# Mutation by mutation: a minibinder for a Bacillaceae group-specific protein

The target is a group-specific protein from Bacillaceae.

Target sequence: MPSFYIASGFQNKALVQQLKAQLEAHGFEHTYDWTVNERATTADALRAIGEAELQGVKQADFLVVLLPGGNGTHVELGIALAEGKTVYLYEADEASFHEKLTTFYYIQNVHIIHGTFTDLVHKIIQN

Starting binder sequence: SAAEDERRLRDALRDLRRAVRANPDPDAPAVQAALDELADVVGQIPTSFPSPLYRAANEIFDEFDNNQDRMIEALAKLADEFLGQ

Computed backbone of the complex, before any changes:
Amino acid sequence: MPSFYIASGFQNKALVQQLKAQLEAHGFEHTYDWTVNERATTADALRAIGEAELQGVKQADFLVVLLPGGNGTHVELGIALAEGKTVYLYEADEASFHEKLTTFYYIQNVHIIHGTFTDLVHKIIQN
Amino acid sequence: SAAEDERRLRDALRDLRRAVRANPDPDAPAVQAALDELADVVGQIPTSFPSPLYRAANEIFDEFDNNQDRMIEALAKLADEFLGQ
């Protein structure tokens, strides 16, 4: 079954968990769920999380980015692009999307999606 | 509504400040619960919301995404700036 990773900010944990549940209900496999990570305050704990996140992105068939996202989200986008993966990049409000643009959002493998959360899910499951 | 979203945001931020003032340890259950609630409120507000407080809160979440100690500190300072006292 196709596998996925979801990149987003800490403020979007609930949205990530909601998307995870919907994609898993359609038979997709979540490679790594960062939303359940415990606080990490040591170098060893930070490395373990970072390596799990790195491998989670690399092992996934596709990446979903839920904007807004911070530095970590954009690093994960960069990994997925370097690996040639399909990316679904979601921002519900199109006007807000044009406030902070980056050239990497417009690479051929990136599918920009606006609208409802339902629109996002439908786009993903239809490939 | 915009007024409800602003009120919920201010209330969640006030609750975080209260929790931090009672026990400044980032591991305190009350601090963690208040942080999670604030994050949930911010994440539910549409990104088109034109509030300076909303923008500042999102920027703090994005900047300190991997450092909750700094995130909590910054959010508490944001509360002091916007809510007064």
């Amino acid at each position: 079954m196709p596998s996925f990773y979801i990149a987003s900010g800490f403020q979007n944990k609930a949205l990530v968990q909601q998307l995870k549940a919907q994609l898993e209900a359609h038979g997709f496999e979540h490679t790594y769920d960062w939303t359940v990570n415990e606080r990490a305050t040591t170098a060893d704990a930070l490395r373990a999380i970072g390596e799990a996140e790195l491998q989670g992105v690399k092992q996934a068939d596709f990446l979903v980015v839920l904007l807004p996202g911070g530095n970590g989200t954009h690093v994960e986008l960069g990994i997925a692009l370097a690996e040639g993966k399909t990316v679904y990049l979601y921002e519900a409000d199109e006007a807000s999307f044009h406030e902070k643009l980056t050239t990497f959002y417009y690479i051929q493998n990136v599918h920009i999606i606006h609208g409802t959360f339902t629109d996002l899910v439908h786009k993903i499951i239809q490939n | 509504s915009a007024a409800e979203d602003e009120r919920r945001l201010r209330d969640a931020l006030r609750d975080l400040r209260r929790a931090v003032r009672a026990n400044p340890d980032p591991d305190a259950p009350a601090v963690q619960a208040a942080l999670d609630e604030l994050a949930d409120v911010v994440g539910q507000i549409p990104t088109s919301f034109p509030s300076p407080l909303y923008r500042a809160a999102n920027e703090i979440f994005d900047e300190f995404d991997n450092n909750q100690d700094r995130m909590i500190e910054a959010l508490a300072k944001l509360a002091d700036e916007f809510l007064g006292q």

Every structure and every effect on binding described here comes from computation, not from measurement.

## Step 1: Leu26, Leu58 and Asn62

The binder's Pro26 grazes target Arg39. Its Asn58 and Asp62 both hydrogen-bond to target Gln11, and Asp62 also rests on target Gly70. What happens to binding with leucine in place of Pro26, leucine in place of Asn58 and asparagine in place of Asp62?

Prediction: It improves, and this variant becomes the running best.

Leu26 lies against target Arg39, and Leu58 against target Gln11 and Pro68. Asn62 keeps the old contacts, adding target Gly69 and a backbone hydrogen bond with target Asn71. Binder Glu63 and Asp65 gain hydrogen bonds to target Asn71 and Gly72 respectively, while binder Thr47 loses its packing against target Glu91. Broader coverage of the target's loops probably helps, though no single mutation can take the credit.

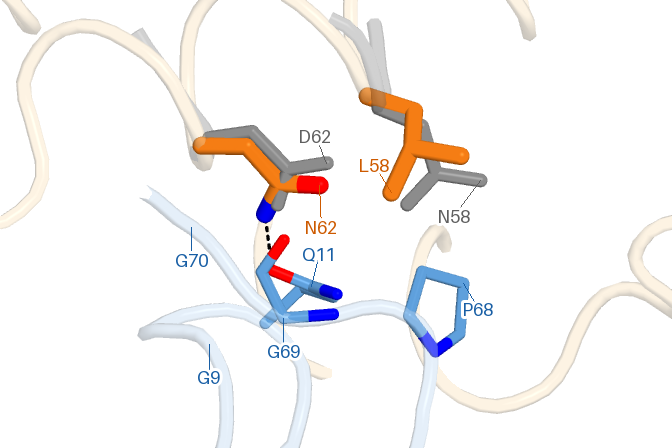
Asparagine in place of Asp62 and leucine in place of Asn58, with old side chains gray, new ones orange, and target residues including Gln11 and Pro68 blue. In every panel, a dashed line is a polar contact in that particular model; some don't hold up in repeat predictions, and the text doesn't count them.

## Step 2: Pro69

Asp69, in the binder's fourth helix, forms a salt bridge with target Arg39. Which binds more strongly, the running best or a variant with proline in place of Asp69?

Prediction: The running best does, so Asp69 stays.

Pro69 makes no lasting contact, and neighbouring binder Gln68 also leaves target Arg39. Losing the charge pair is the likely cost, and proline may distort the local backbone too.

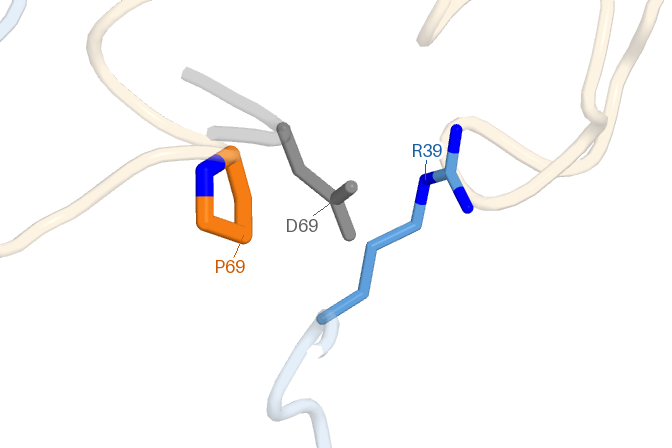
Proline in place of Asp69, with target Arg39.

## Step 3: His27, Met32 and Val68

Target Arg39 pairs with the binder's Asp27, brushes its Gln32 and leans on its Gln68. How would histidine in place of Asp27, methionine in place of Gln32 and valine in place of Gln68 change engagement with the target?

Prediction: They weaken it, and none is kept.

His27 touches target Arg39 and Thr41 without a salt bridge, Met32 finds no stable partner, and Val68 only skims target Phe10. The arginine seems to prefer acidic and polar neighbours, although the three effects cannot be separated.

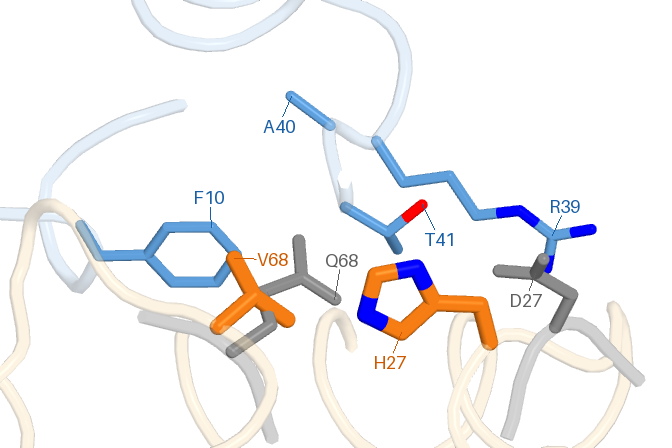
Histidine in place of Asp27 and valine in place of Gln68, with target Phe10, Arg39 and Thr41.

## Step 4: Lys55

Arg55, in the binder's third helix, just reaches target Glu99. What does lysine in place of Arg55 do to affinity?

Prediction: It leaves affinity about the same, and Arg55 is retained.

Lys55 has no persistent contact, and binder Glu63 loses its backbone hydrogen bond to target Asn71. A swap that preserves charge at the interface's edge plausibly matters little.

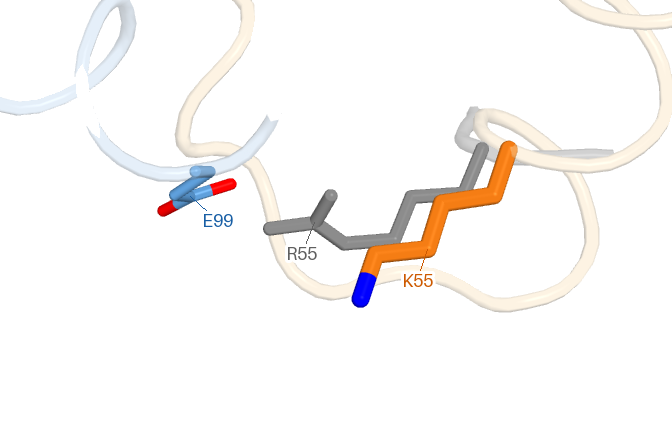
Lysine in place of Arg55, with target Glu99.

## Step 5: Thr27, Gln48 and Trp63

Binder Asp27 pairs with target Arg39, binder Ser48 lightly touches target Asp93 and Ser96, and binder Glu63 has a backbone hydrogen bond to target Asn71. Is it true that threonine in place of Asp27, glutamine in place of Ser48 and tryptophan in place of Glu63 would leave binding unaffected?

Prediction: No, binding would drop sharply. All three are discarded.

The variant cannot be placed reliably on the target, so contacts offer no explanation. Removing the Asp27 salt bridge is one suspect, as in step 3, but either larger side chain could also interfere.

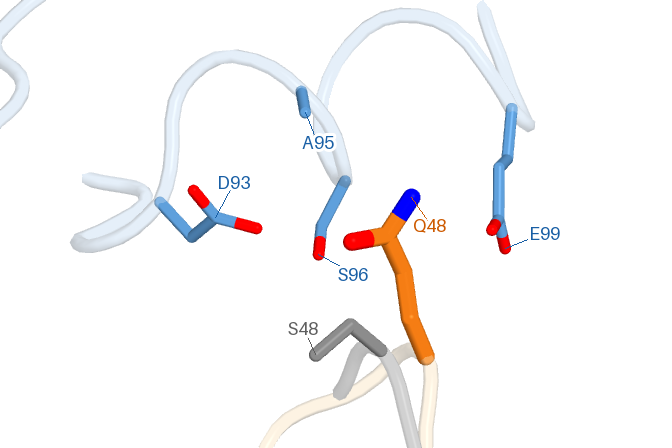
Glutamine in place of Ser48, with the variant laid onto the earlier design's pose near target Asp93 and Ser96.

## Step 6: Ser61

Phe61, in the binder's third helix, sits against target Phe10 and Gln11. What happens to binding if we go with serine in place of Phe61?

Prediction: Binding gets much weaker, so Phe61 remains.

No trustworthy arrangement of the complex emerges. A small polar serine presumably cannot replace the broad nonpolar face that the ring offers target Phe10.

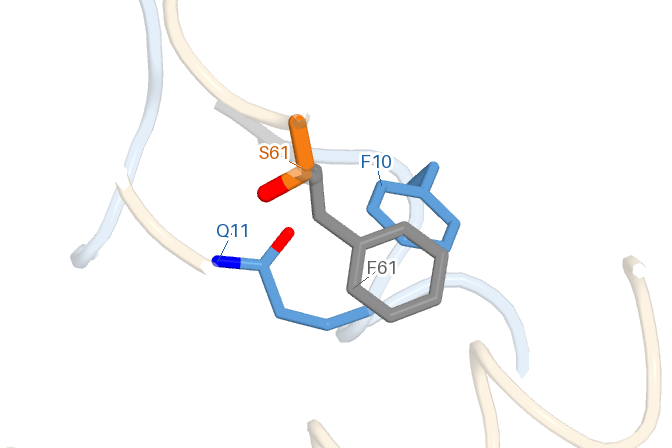
Serine in place of Phe61, with target Phe10 and Gln11.

## Step 7: Ile39 and Phe71

The binder's Ala39, in helix two, and Met71, in helix four, both press against target Phe10. Rank isoleucine in place of Ala39 plus phenylalanine in place of Met71 against the running best: which binds more strongly?

Prediction: The running best, by a wide margin. Neither mutation is kept.

The variant's position on the target is uncertain. Both replacements are bulkier and may crowd the space that target Phe10 occupies, though either alone could be responsible.

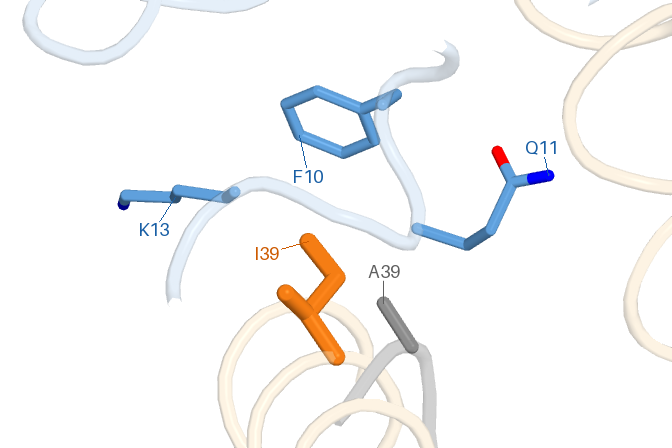
Isoleucine in place of Ala39, with target Phe10, Gln11 and Lys13.

## Step 8: Arg58

Binder Leu58 contacts target Gln11 and Pro68. How would arginine in place of Leu58 change engagement?

Prediction: It weakens engagement, and Leu58 stays.

Arg58 still meets target Pro68 but loses Gln11, and a new hydrogen bond from binder Asn66 to the backbone of target Gly72 does not compensate. Compact, uncharged leucine appears to span the two target residues better.

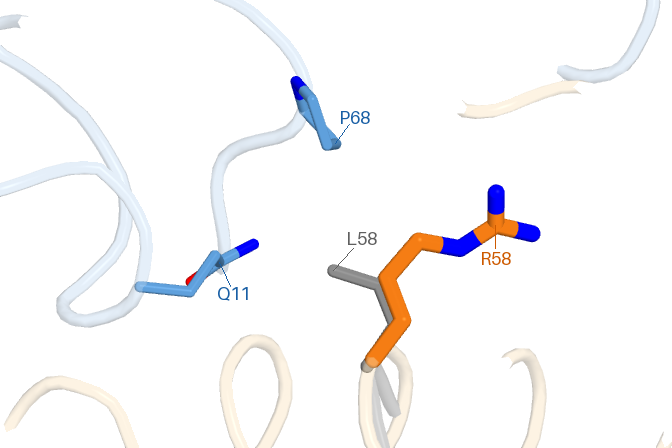
Arginine in place of Leu58, with target Gln11 and Pro68.

## Step 9: Glu40 and Ser66

Binder Asp40 makes faint contact with target Ala14, as binder Asn66 does with target Leu46 and Gly72. What do glutamate in place of Asp40 and serine in place of Asn66 do to affinity?

Prediction: They lower it, so the running best stands.

Glu40 holds no regular contact, and Ser66 brushes only target Leu46. Such small contact changes do not explain the loss.

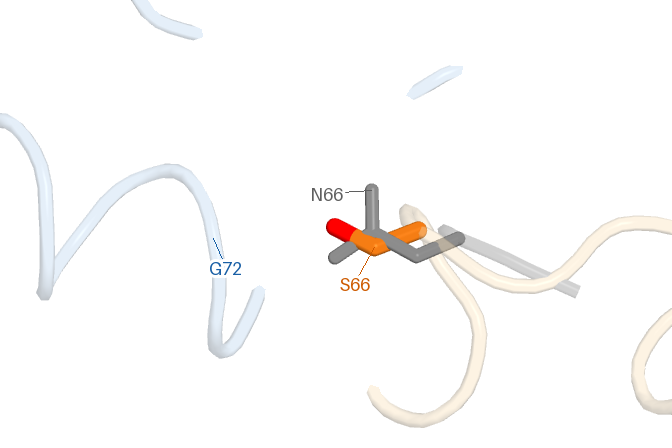
Serine in place of Asn66, with target Gly72.

## Step 10: Lys39

Binder Ala39 nestles against target Phe10. Is it true that lysine in place of Ala39 would leave binding unaffected?

Prediction: No, binding would fall steeply. Ala39 is retained.

The modelled complex is too uncertain to read. Together with step 7, this suggests that the position has little room for a larger side chain, whether nonpolar or charged.

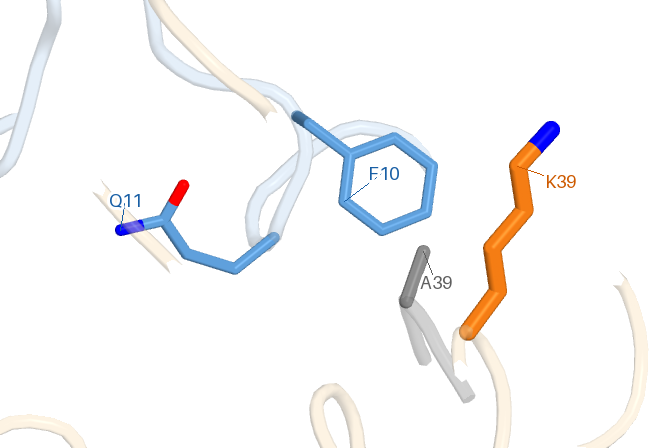
Lysine in place of Ala39, with target Phe10 and Gln11.

## Step 11: Asn40

Asp40, in the binder's second helix, only grazes target Ala14. What happens to binding with asparagine in place of Asp40?

Prediction: It improves, and Asn40 joins the running best.

Asn40 grazes the same alanine, so contacts do not account for the gain. Because the mutation removes a negative charge while nearly preserving shape, the cause may be electrostatic, or a lower cost of shedding water.

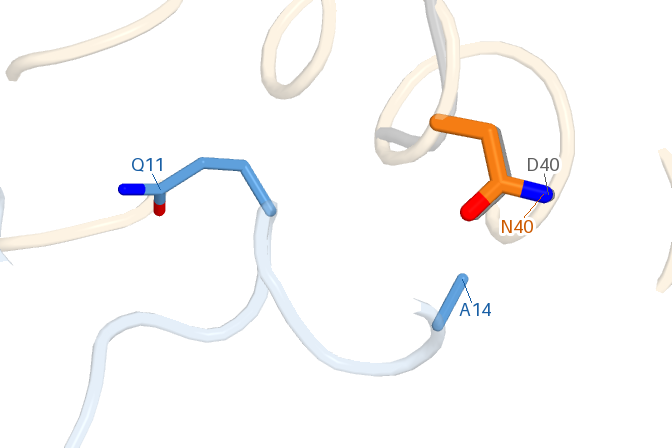
Asparagine in place of Asp40, with target Gln11 and Ala14.

## Step 12: Phe16, Lys56 and His66

In the new running best, binder Asn66 hydrogen-bonds to target Glu53, while binder Leu16 and Ala56 lack lasting target contacts. Which binds more strongly, this design or one with phenylalanine in place of Leu16, lysine in place of Ala56 and histidine in place of Asn66?

Prediction: Neither; they look equivalent, and the variant is set aside.

Phe16 and Lys56 stay out of contact, and His66 preserves the bond to target Glu53. Histidine can apparently stand in as the hydrogen-bond donor.

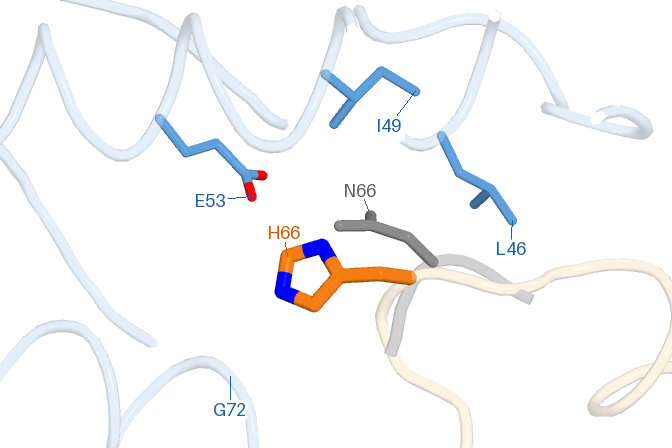
Histidine in place of Asn66, with target Leu46, Ile49, Glu53 and Gly72.

## Step 13: Pro26, Asp40 and Asp62

Binder Leu26 rests on target Arg39, and binder Asn40 skims target Ala14. Binder Asn62 hydrogen-bonds to target Gln11 and Asn71 and covers target Gly69 and Gly70. How would proline in place of Leu26, aspartate in place of Asn40 and aspartate in place of Asn62 change engagement?

Prediction: They weaken it greatly, and these returns to the starting residues are rejected.

Pro26 hardly reaches target Arg39, and Asp40 still skims target Ala14. Asp62 keeps target Gly70 and Asn71 but loses Gln11 and Gly69. New packing of binder Ala39 and Gln68 against target Gln11 and Phe10, respectively, does not make up for this. Lost contacts and restored negative charges may both contribute.

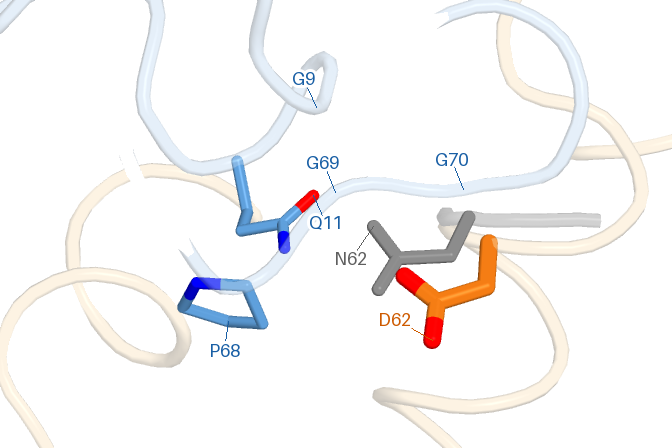
Aspartate in place of Asn62, with target Gln11, Gly69 and Gly70.

## Step 14: Ser49 and His66

Phe49, in a binder loop, has no regular target contact, while binder Asn66 bonds to target Glu53. What do serine in place of Phe49 and histidine in place of Asn66 do to affinity?

Prediction: They lower it, and neither is carried forward.

His66 keeps the hydrogen bond and adds contact with target Gly72, and binder Asp25 gains a salt bridge with target Arg39, none of which explains a decline. Since His66 is tolerated in step 12, suspicion falls on losing Phe49, which may support the binder's own fold.

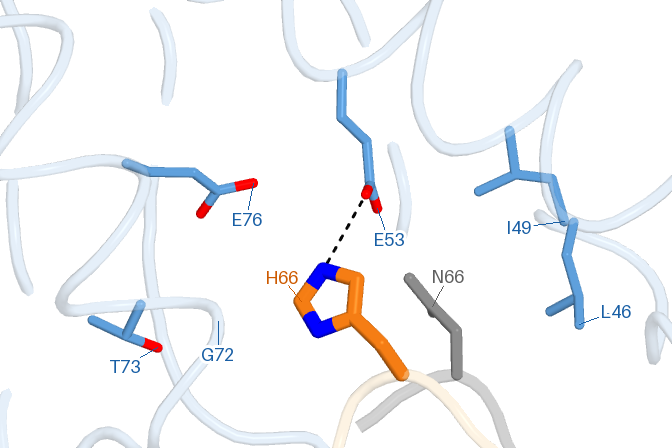
Histidine in place of Asn66, with target residues including Glu53 and Gly72.

## Step 15: Thr42 and Tyr62

Binder Val42 lies against target Gln11. Binder Asn62 hydrogen-bonds to that glutamine and follows the target from Gly69 to Asn71. Is it true that threonine in place of Val42 and tyrosine in place of Asn62 would leave binding unaffected?

Prediction: No, binding would drop a great deal. The running best is unchanged.

Thr42 still touches target Gln11. Tyr62 covers the two target glycines but loses the hydrogen bonds to target Gln11 and Asn71. That makes the bulky ring the likelier cause, though it is not tested alone.

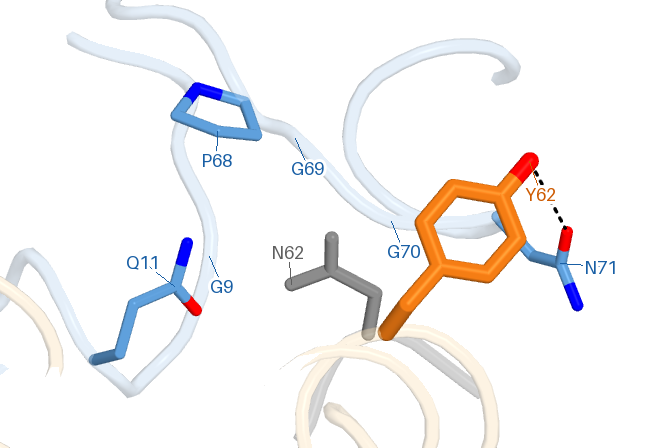
Tyrosine in place of Asn62, with target Gln11, Gly69, Gly70 and Asn71.

## Step 16: Ile66

From a binder loop, Asn66 hydrogen-bonds to target Glu53. What happens to binding if we go with isoleucine in place of Asn66?

Prediction: Binding gets weaker, so Asn66 stays.

Ile66 merely brushes target Gly72, although binder Asp65 gains contact with target Gly70 and a hydrogen bond to the backbone of target Asn71. Isoleucine's side chain cannot donate a hydrogen bond to the glutamate, which probably explains the loss.

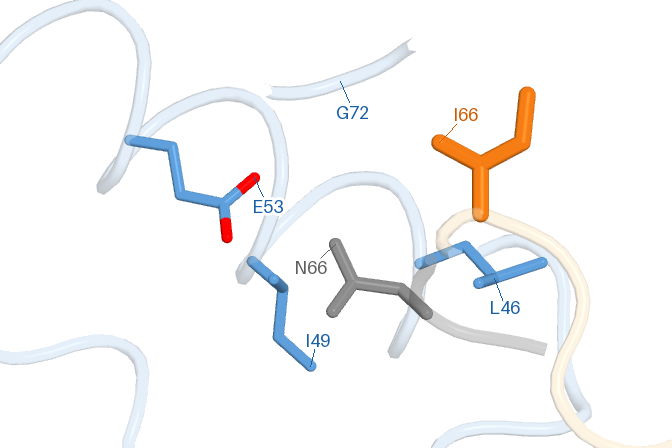
Isoleucine in place of Asn66, with target Leu46, Ile49, Glu53 and Gly72.

## Step 17: Arg37 and Lys56

Neither Glu37, in the binder's second helix, nor Ala56, in its third, consistently touches the target. Rank arginine in place of Glu37 plus lysine in place of Ala56 against the running best: which binds more strongly?

Prediction: The variant appears stronger and becomes the running best.

The new residues also lack stable target contacts. Binder Asp25 gains a salt bridge with target Arg39, but that bridge also appears in step 14, so it is an incomplete explanation. The added positive charge may act at a distance or through the binder's structure.

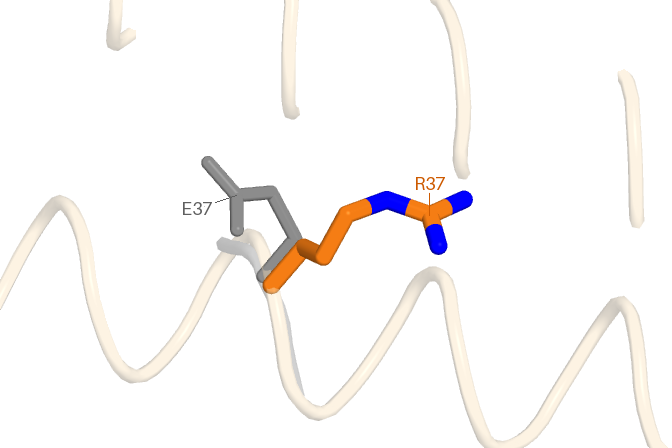
Arginine in place of Glu37, with no target residue near enough to draw.

## Step 18: Met40 and Val47

Binder Asn40 lightly touches target Gln11 and Ala14, while binder Thr47 rests on target Pro68 and hydrogen-bonds to target Ser96. What do methionine in place of Asn40 and valine in place of Thr47 do to affinity?

Prediction: They leave it essentially unchanged and are not adopted.

Met40 makes the same light contacts, and Val47 keeps target Pro68 but loses the hydrogen bond. That bond may be worth little, unless the two mutations offset each other.

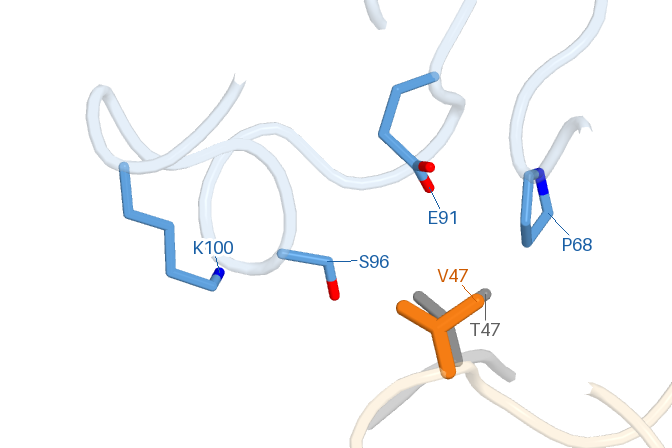
Valine in place of Thr47, with target residues including Pro68 and Ser96.

## The resulting design

The best design overall comes from step 17 and is predicted to bind far more strongly than the start, with a confidently modelled interface. It carries Leu26, Leu58 and Asn62 from step 1, Asn40 from step 11, and Arg37 and Lys56 from step 17.

Final binder sequence: SAAEDERRLRDALRDLRRAVRANPDLDAPAVQAALDRLANVVGQIPTSFPSPLYRKALEIFNEFDNNQDRMIEALAKLADEFLGQ

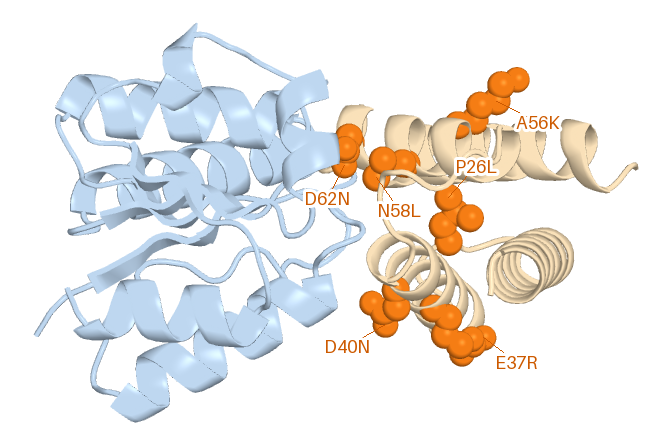
The whole final complex, with the target pale blue, the binder pale orange and side chains that differ from the start as orange spheres.

## What this target wants from a binder

The predictions favor a nonpolar pocket for target Phe10, built from binder Leu35, Ala39, Phe61 and Met71. Position 39 appears to need a small side chain and position 61 a large nonpolar one.

They also favor acidic partners for the target's positive charges. Binder Asp25, Asp27 and Asp69 surround target Arg39, supported by binder Leu26 and Gln68, while binder Asp36 pairs with target Lys13.

Around target Gln11 and the target loop from Pro68 to Gly70, the preferred binder combines packing from Val42, Thr47 and Leu58 with a neutral amide, Asn62. Binder position 66 does best with a donor that reaches target Glu53, and position 40 with an uncharged residue. Binder Arg37 and Lys56 are favored together, for unclear reasons.

The predictions argue against crowding or hollowing out the pocket, stripping acids from around target Arg39, and placing arginine at binder position 58, isoleucine at 66 or, less certainly, tyrosine or aspartate at 62.